Q: The target is a bacterial toxin-antitoxin system toxin component of the RelE family.

Target sequence: MEKVFIAEYTPEALEQFNDLDIKNQDKILAAIKTFEIIGTKYKNINQLDYGLYEIKPKGVRAYFKYDENRKKIIIIGFIILKQTQKAPKRYMKQAIKNIENYKRSLKDD

Starting antibody Fv, numbered sequentially along each chain: VH: EVQLEQSGAELMKPGASVKISCKATGYNIIYSTTEWIKQRPGHSLEWIGEIFSLAGYKYYNEKVKGKVTFTADASSNTAYMQLSSLTSEDSAVYYCARAVLPLLYWGQGTTLTVSS VL: DIELTQSPATLSVTPGDSVSLSCRASQSGTYGPHWYQQKSHESPRLLIKYTSQLASGIPSRFSGSGSGTDFTLSINSVETEDFGVYFCQQYYGYGTTFGGGTKLDIK

Modelled complex:
Amino acid sequence: MEKVFIAEYTPEALEQFNDLDIKNQDKILAAIKTFEIIGTKYKNINQLDYGLYEIKPKGVRAYFKYDENRKKIIIIGFIILKQTQKAPKRYMKQAIKNIENYKRSLKDD
Amino acid sequence: EVQLEQSGAELMKPGASVKISCKATGYNIIYSTTEWIKQRPGHSLEWIGEIFSLAGYKYYNEKVKGKVTFTADASSNTAYMQLSSLTSEDSAVYYCARAVLPLLYWGQGTTLTVSS
Amino acid sequence: DIELTQSPATLSVTPGDSVSLSCRASQSGTYGPHWYQQKSHESPRLLIKYTSQLASGIPSRFSGSGSGTDFTLSINSVETEDFGVYFCQQYYGYGTTFGGGTKLDIK
């Protein structure tokens, strides 16, 4: 059995994940892992502006982009507890910045 | 209070099958990924594979395809690894571990000895 | 196939010495390596995650560094409780790989 996607996490997303309590860590990991395995059959995904996507299990969110240069790779740039009904624009901007910095760091290596 | 408790040591004959259990406490094993790792005496840790039951996902290292089967039981909150057609090369300590990006929660290990 | 090569295989030191353990990857991994300590007859214990982040409850004399394919675990002023085997581990999308280990022995 082969995964449809492979998730990579920016340093900021890893830090945010590690700051979650265990219940929310399990919830977001299960959502991301399910998306990796079944791909677009997983329905708790929103498409946002600028090629950003949101994985949205109850109470917690992960923001990602597909990596255009590496097939199957998704890059998780921001993880947060849900505070509002809409994703604030600053979270989206920070996710994009984190992902861009991560992609740049891969080139330097 | 997250814990993984594995079944006890096994002494088996070549050609037999064995099923090692890994009981989880403090979380739901169906919604988490369980890793399985082999360690032969004096050798490094060798990844066997993983199971994520929620999405029906199992992955086996190519070296163990056809040898190993993973299952999990929701009612007992227990993961299982079955090894078939045992040989002396299967003698090792086997670990289960809860996968949370790093491997944070290891079971205590199960020693399997396969001898004539 | 991805390999992690650890060196040296064995390192004999006196308590109080500072040491560096090497882990070299055959190709870059996703997160950089995690480092584990294993004492005789025990399960591995996480020391360092994601190349350089100290795991909870681990003394600050342990540190990790490196990038690309070359990584180092450092122990400043080795204590008697530090003797054992050290493994690096790296995740590569479909699975994970462990290094061969470095045994830290008392001289």
């Amino acid at each position: 059995m082969e995964k449809v996607f492979i998730a990579e996490y920016t340093p900021e997303a890893l830090e945010q994940f590690n700051d979650l309590d265990i219940k929310n860590q399990d919830k977001i990991l299960a959502a991301i892992k399910t998306f990796e395995i079944i791909g677009t059959k997983y329905k708790n995904i929103n498409q946002l502006d600028y090629g950003l996507y949101e994985i949205k299990p109850k109470g917690v969110r992960a923001y990602f982009k597909y990596d255009e240069n590496r097939k199957k790779i998704i890059i998780i740039g921001f993880i947060i507890l849900k505070q509002t009904q809409k994703a604030p624009k600053r979270y989206m901007k920070q996710a994009i910045k984190n992902i861009e910095n991560y992609k740049r760091s891969l080139k330097d290596d | 209070e997250v814990q993984l408790e594995q079944s006890g040591a096994e002494l088996m004959k070549p050609g037999a099958s064995v099923k090692i259990s890994c009981k989880a406490t403090g979380y739901n094993i169906i919604y988490s990924t369980t890793e399985w790792i082999k360690q032969r005496p004096g050798h490094s840790l060798e990844w066997i594979g993983e199971i994520f039951s929620l999405a029906g996902y199992k992955y086996y290292n190519e070296k163990v395809k056809g040898k190993v089967t993973f299952t999990a039981d929701a009612s007992s909150n227990t993961a299982y690894m079955q090894l078939s057609s045992l040989t002396s090369e299967d003698s090792a300590v086997y670990y289960c571990a809860r996968a949370v990006l790093p491997l944070l929660y290891w079971g205590q290990g199960t020693t399997l000895t396969v001898s004539s | 196939d991805i390999e992690l090569t650890q060196s040296p295989a064995t390192l004999s030191v006196t308590p109080g010495d500072s040491v560096s353990l090497s882990c070299r990857a055959s190709q870059s991994g996703t997160y950089g390596p995690h480092w584990y300590q294993q004492k005789s007859h025990e399960s591995p214990r996480l020391l360092i995650k994601y190349t350089s982040q100290l795991a909870s409850g681990i003394p600050s004399r342990f540190s990790g560094s490196g990038s690309g394919t070359d990584f180092t675990l450092s122990i400043n002023s080795v204590e008697t409780e530090d003797f054992g085997v050290y493994f690096c581990q790296q995740y590569y999308g479909y699975g994970t790989t462990f290094g061969g280990g470095t045994k830290l022995d008392i001289k």

A: All structures and effects here are computed rather than measured, with each effect reflecting how a model rates the predicted interface.

Q: What do light-chain Y91N and Y94T do in CDR-L3?

A: Predicted affinity is about unchanged, so the parent sequence stays. Tyr91 only grazes target Lys3 and Lys33, while Tyr94 and both replacements lack steady contacts, so little seems to be lost.

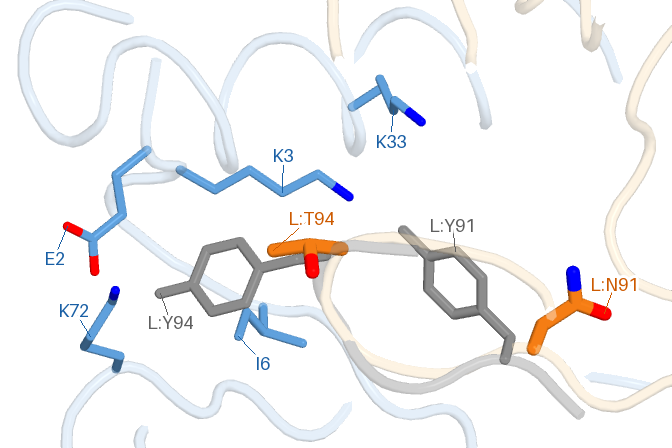
Light-chain Y91N and Y94T near target Lys3 and Lys33, with old side chains gray, new ones orange and target residues blue. The close-ups each come from a single predicted structure, whose polar contacts are dashed; the text goes by what most predictions agree on, which may be fewer bonds.

Q: What about heavy-chain S32D in CDR-H1 with E50Q in CDR-H2?

A: Predicted affinity falls sharply, and the pair is dropped. Neutral Gln50 loses the salt bridge from Glu50 to target Lys33. Asp32 forms its own bridge to that lysine, but lies near target Asp26, where like charges probably repel.

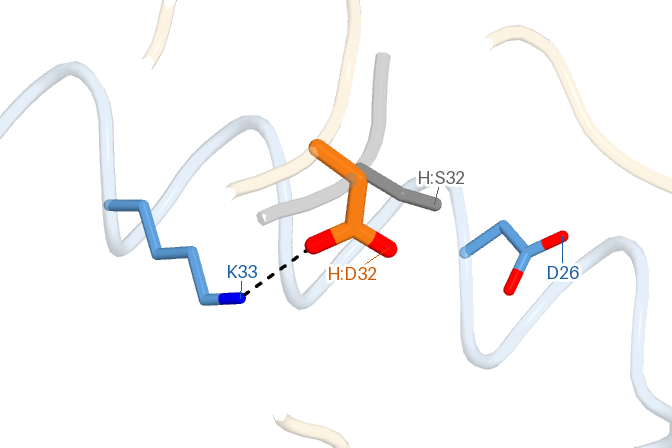
Heavy-chain S32D with target Asp26 and Lys33.

Q: And light-chain Y50V in CDR-L2 with Y94D?

A: Expected affinity holds level, leaving the parent sequence in place. Val50 gives up most of the tyrosine's packing against target Leu14. Asp94 gains a hydrogen bond to the target's Lys3 backbone but approaches its acidic Glu2, so gains and losses may cancel.

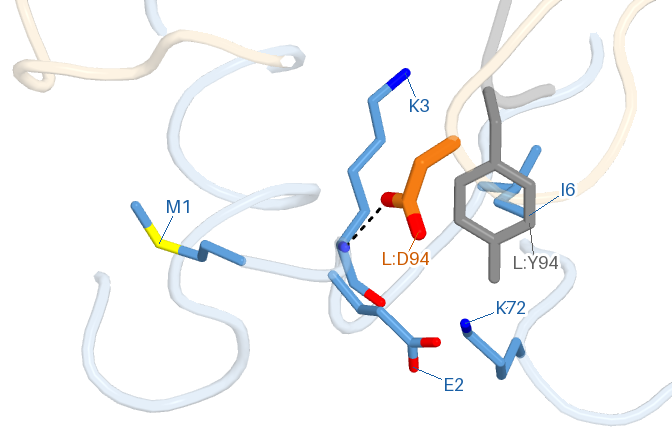
Light-chain Y94D with target Glu2, Lys3 and Ile6.

Q: How do light-chain T30N in CDR-L1 and G95V in CDR-L3 fare?

A: They make little difference to predicted affinity and are not kept. Asn30 rests against target Glu8 as threonine does, and neither residue at 95 engages the target steadily.

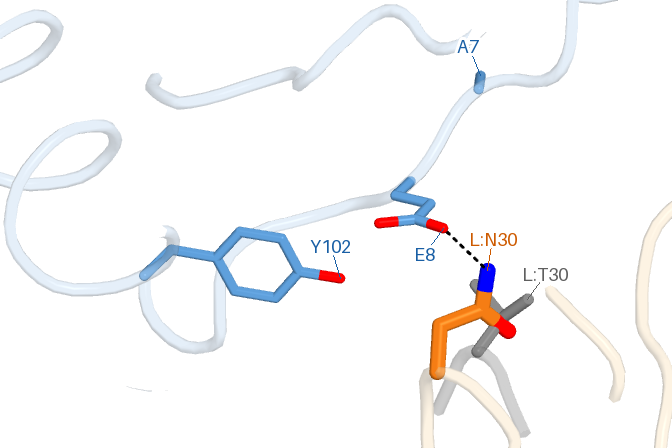
Light-chain T30N with target Ala7, Glu8 and Tyr102.

Q: What happens with heavy-chain Y31G in CDR-H1 and light-chain Y94T?

A: Predicted affinity rises, and this variant becomes the parent sequence. Heavy-chain position 31 merely brushes target Asp26 and Ala30 before and after, and light-chain position 94 still has no steady partner. The contacts do not explain the gain.

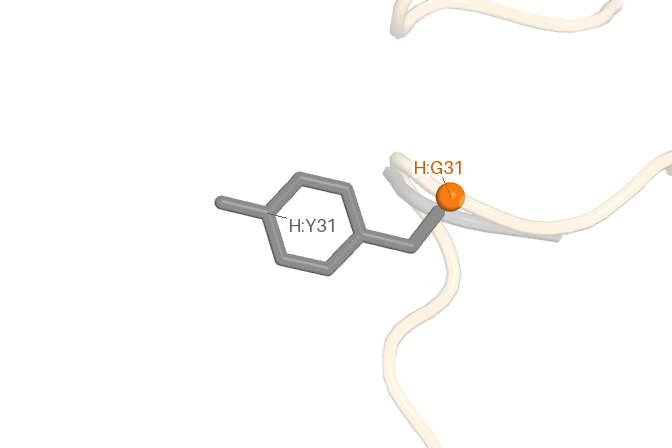
Heavy-chain Y31G, with no target residue close enough to be drawn.

Q: What about heavy-chain Y57H in CDR-H2 with light-chain G93L in CDR-L3?

A: This pair is expected to reduce affinity greatly and is set aside. Tyr57 spans target Met1, Lys3 and Ile37, whereas the smaller histidine retains only Ile37. Leu93 adds packing against target Lys3, Ile6 and Lys72, but light-chain Tyr91 loses a hydrogen bond to Lys3. Either substitution could be responsible.

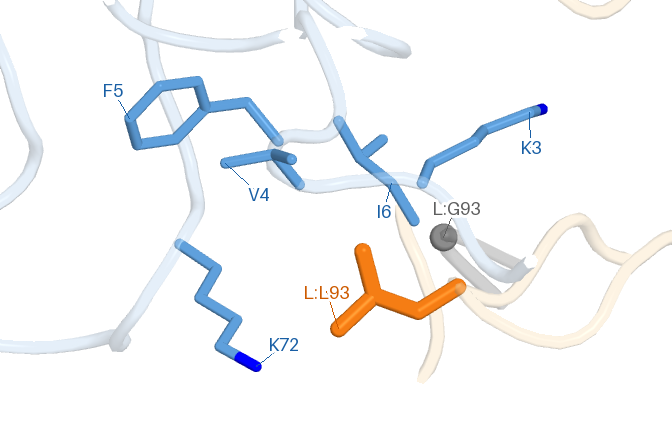
Light-chain G93L with target Lys3, Ile6 and Lys72, the old binder laid onto the new pose.

Q: And heavy-chain R98D with V100Y, both in CDR-H3?

A: Predicted affinity falls steeply, so the parent sequence stands. In the parent, Arg98 forms a salt bridge with target Asp26, and Val100 nestles against target Phe17 and Leu29. The variant cannot be placed reliably, so charge repulsion and crowding are only plausible explanations.

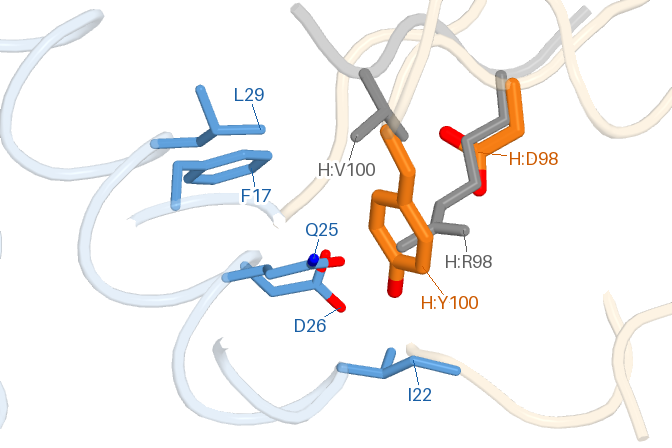
Heavy-chain R98D and V100Y with target Phe17, Asp26 and Leu29, the variant laid onto the earlier design's pose.

Q: What do heavy-chain A55V in CDR-H2 and L101I in CDR-H3 do?

A: Modelled affinity hardly moves, and neither is adopted here. Val55 keeps alanine's contacts with target Thr34 and Ile37. Ile101 covers target Tyr9, Leu14, Phe17 and Leu29 just as leucine does, suggesting that this hydrophobic patch accepts either shape.

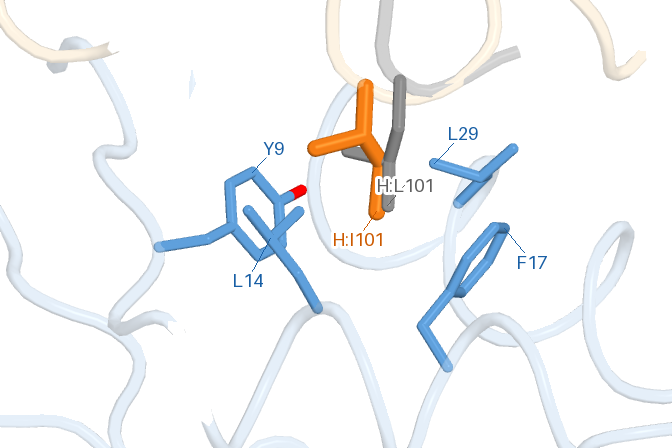
Heavy-chain L101I with target Tyr9, Leu14, Phe17 and Leu29.

Q: How about heavy-chain Y27A in CDR-H1 with F52L in CDR-H2?

A: A large fall in predicted affinity rules them out. Position 27 is marginal to the interface either way. Phe52 lies across Ala30, Lys33, Thr34 and Ile37 on a target helix, while leucine reaches only Ala30 and Lys33. Heavy-chain Ala55 also loses its contacts. The broad ring may matter, although its effect is not isolated.

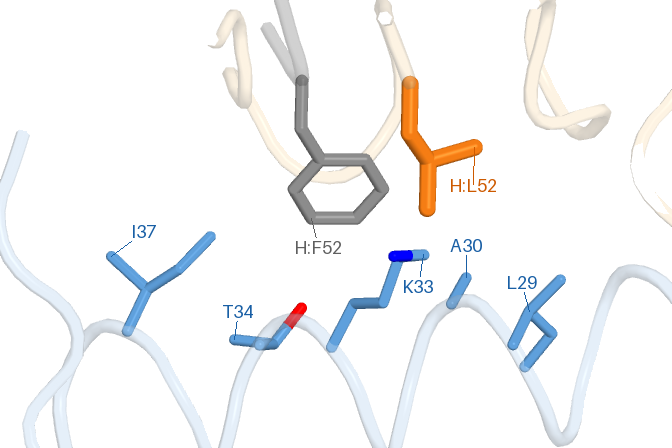
Heavy-chain F52L with target Ala30, Lys33, Thr34 and Ile37.

Q: What follows from heavy-chain A55V with light-chain T30I?

A: Together they are expected to enhance affinity, and both enter the parent sequence. Val55 keeps target Ile37 but loses Thr34, and Ile30 lets go of target Glu8. Meanwhile, light-chain Tyr31 picks up Glu8 and heavy-chain Thr33 meets target Lys33. The benefit may be indirect, and since A55V with L101I is neutral, valine cannot simply take the credit.

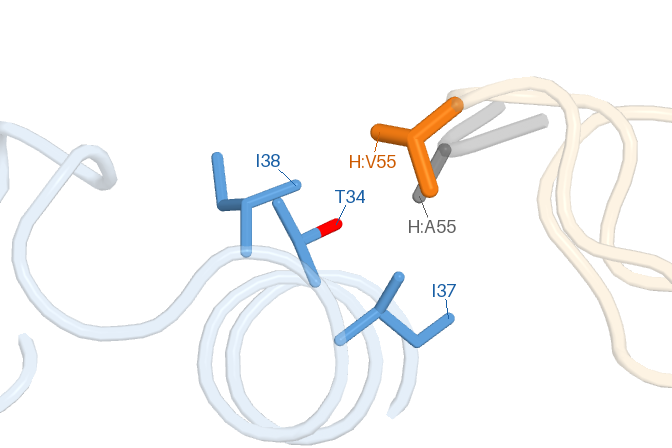
Heavy-chain A55V with target Thr34, Ile37 and Ile38.

Q: What about heavy-chain V100I with light-chain Y31I in CDR-L1?

A: Predicted affinity falls, and the pair is discarded. Ile100 preserves contact with target Phe17 and Leu29 and adds Gln25. Tyr31 leans against target Glu8 and hydrogen-bonds to the target's Tyr9 backbone, whereas Ile31 only packs against Tyr9. Its side chain cannot hydrogen-bond, which may explain the decline.

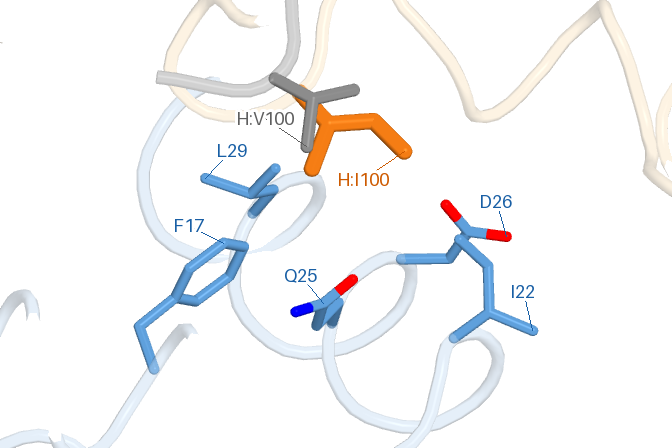
Heavy-chain V100I with target Phe17, Gln25 and Leu29.

Q: And light-chain G93A with T94D?

A: Expected affinity is much the same, so the parent sequence is retained. Ala93 firms up glycine's faint contact with target Ile6, while Asp94 loses the contact Thr94 now makes with target Lys3, perhaps an even trade.

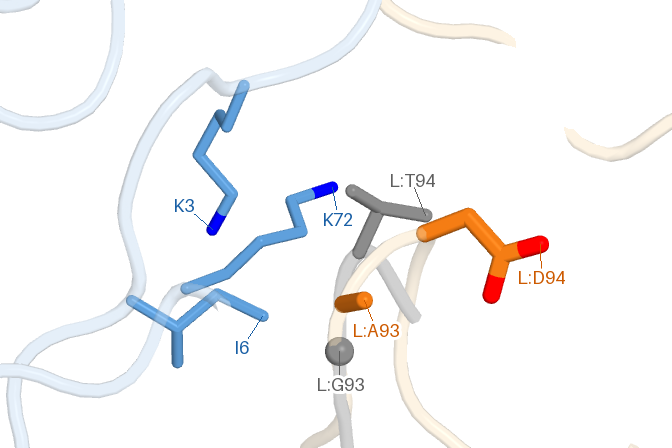
Light-chain G93A and T94D with target Lys3, Ile6 and Lys72.

Q: What do heavy-chain R98P and L101Y do?

A: Predicted affinity falls a long way, and neither is kept. Proline cannot form the salt bridge to target Asp26. Tyr101 leaves the Tyr9, Phe17 and Leu29 patch that leucine occupies and hydrogen-bonds to target Lys33. The antibody sits differently, suggesting that these CDR-H3 contacts help set its orientation.

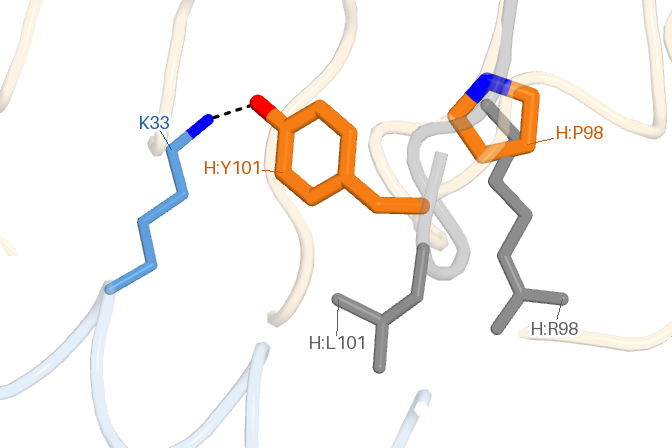
Heavy-chain R98P and L101Y with target Lys33, the old binder laid onto the new pose.

Q: How do heavy-chain F52Q and G56V in CDR-H2 fare?

A: They are expected to reduce affinity substantially and are left out. Polar Gln52 just skims target Ala30, abandoning the rest of phenylalanine's helical footprint. Val56 adds only a glancing contact with target Met1, where glycine has no steady one. As with F52L, the loss of the ring is a likely contributor.

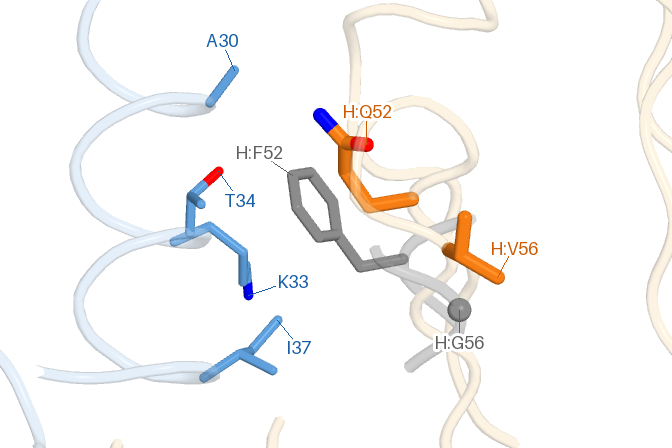
Heavy-chain F52Q and G56V with target Ala30, Lys33, Thr34 and Ile37.

Q: What about heavy-chain G56S with Y57I?

A: Here predicted affinity falls markedly, and the parent sequence remains. Neither glycine nor serine at 56 holds the target. Ile57 keeps target Met1 and Ile37 but, like histidine, misses Lys3. Tyrosine's reach may matter, though replacing glycine could also strain the loop.

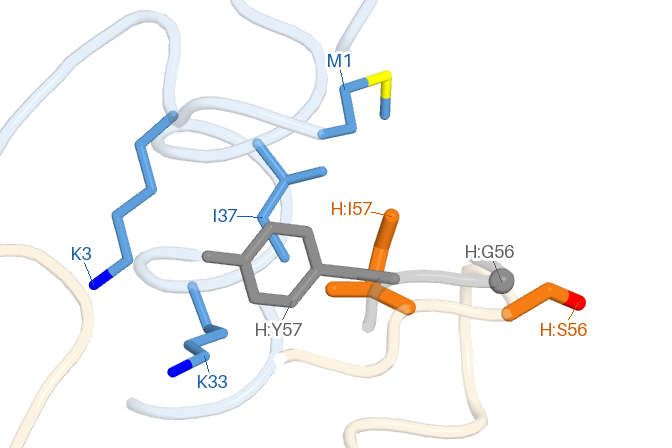
Heavy-chain G56S and Y57I with target Met1, Lys3 and Ile37.

Q: And light-chain K49H in the framework with G93V?

A: The variant shows a large fall in predicted affinity and is not adopted. Position 49 swaps a faint contact with target Asn18 for one with Leu14. Val93 presses against target Glu2, Lys3, Ile6 and Lys72, far more than glycine does, but light-chain Tyr31 loses its bond to the target's Tyr9 backbone. As with leucine, bulk at 93 may unsettle neighboring contacts.

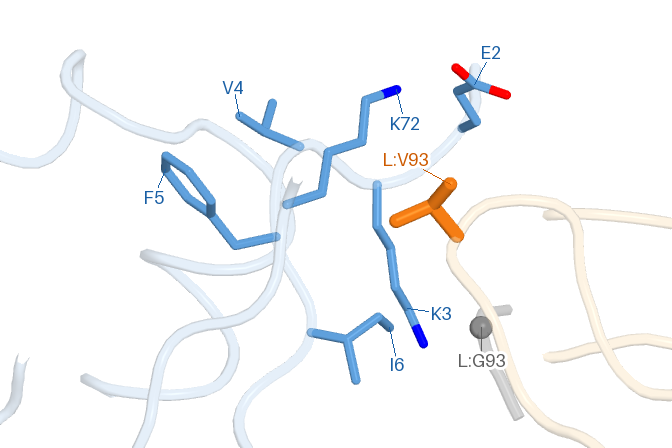
Light-chain G93V with target Glu2, Lys3, Ile6 and Lys72.

Q: Which design ranks best overall?

A: The one carrying heavy-chain Y31G and A55V with light-chain T30I and Y94T. Its interface is modelled with confidence, and its predicted affinity exceeds that of the starting antibody.

Its sequence is: VH: EVQLEQSGAELMKPGASVKISCKATGYNIIGSTTEWIKQRPGHSLEWIGEIFSLVGYKYYNEKVKGKVTFTADASSNTAYMQLSSLTSEDSAVYYCARAVLPLLYWGQGTTLTVSS VL: DIELTQSPATLSVTPGDSVSLSCRASQSGIYGPHWYQQKSHESPRLLIKYTSQLASGIPSRFSGSGSGTDFTLSINSVETEDFGVYFCQQYYGTGTTFGGGTKLDIK

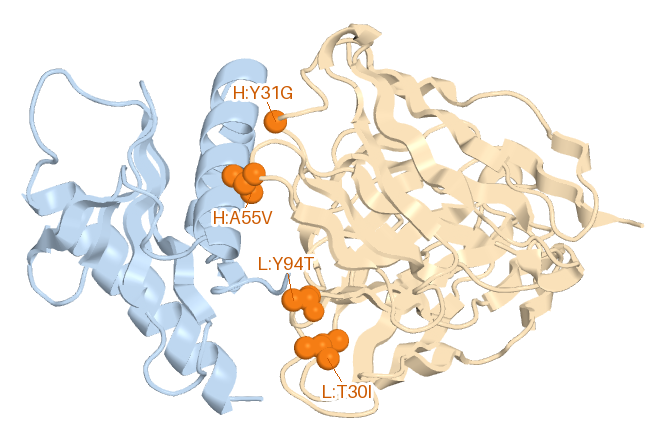
The whole final complex, with the target pale blue, the binder pale orange and side chains that differ from the start as orange spheres.

Q: What does this target want from a binder?

A: The predictions favor complementary charges, with heavy-chain Arg98 facing target Asp26 and heavy-chain Glu50 facing target Lys33. They favor aliphatic side chains at heavy-chain 100 and 101, against the target's Tyr9, Phe17 and Leu29 patch. Aromatic residues appear to carry the rest: heavy-chain Phe52 along the target helix from Ala30 to Ile37, heavy-chain Tyr57 reaching target Met1 and Lys3, and light-chain Tyr31 bonding to the target's Tyr9 backbone.

Because substitutions come in pairs, these assignments are inferences. The predicted gains arise at peripheral positions, with the core preserved. The predictions argue against breaking either salt bridge, placing a heavy-chain acid beside target Asp26, replacing those aromatic residues, putting tyrosine at heavy-chain 100 or 101, or going larger than alanine at light-chain 93.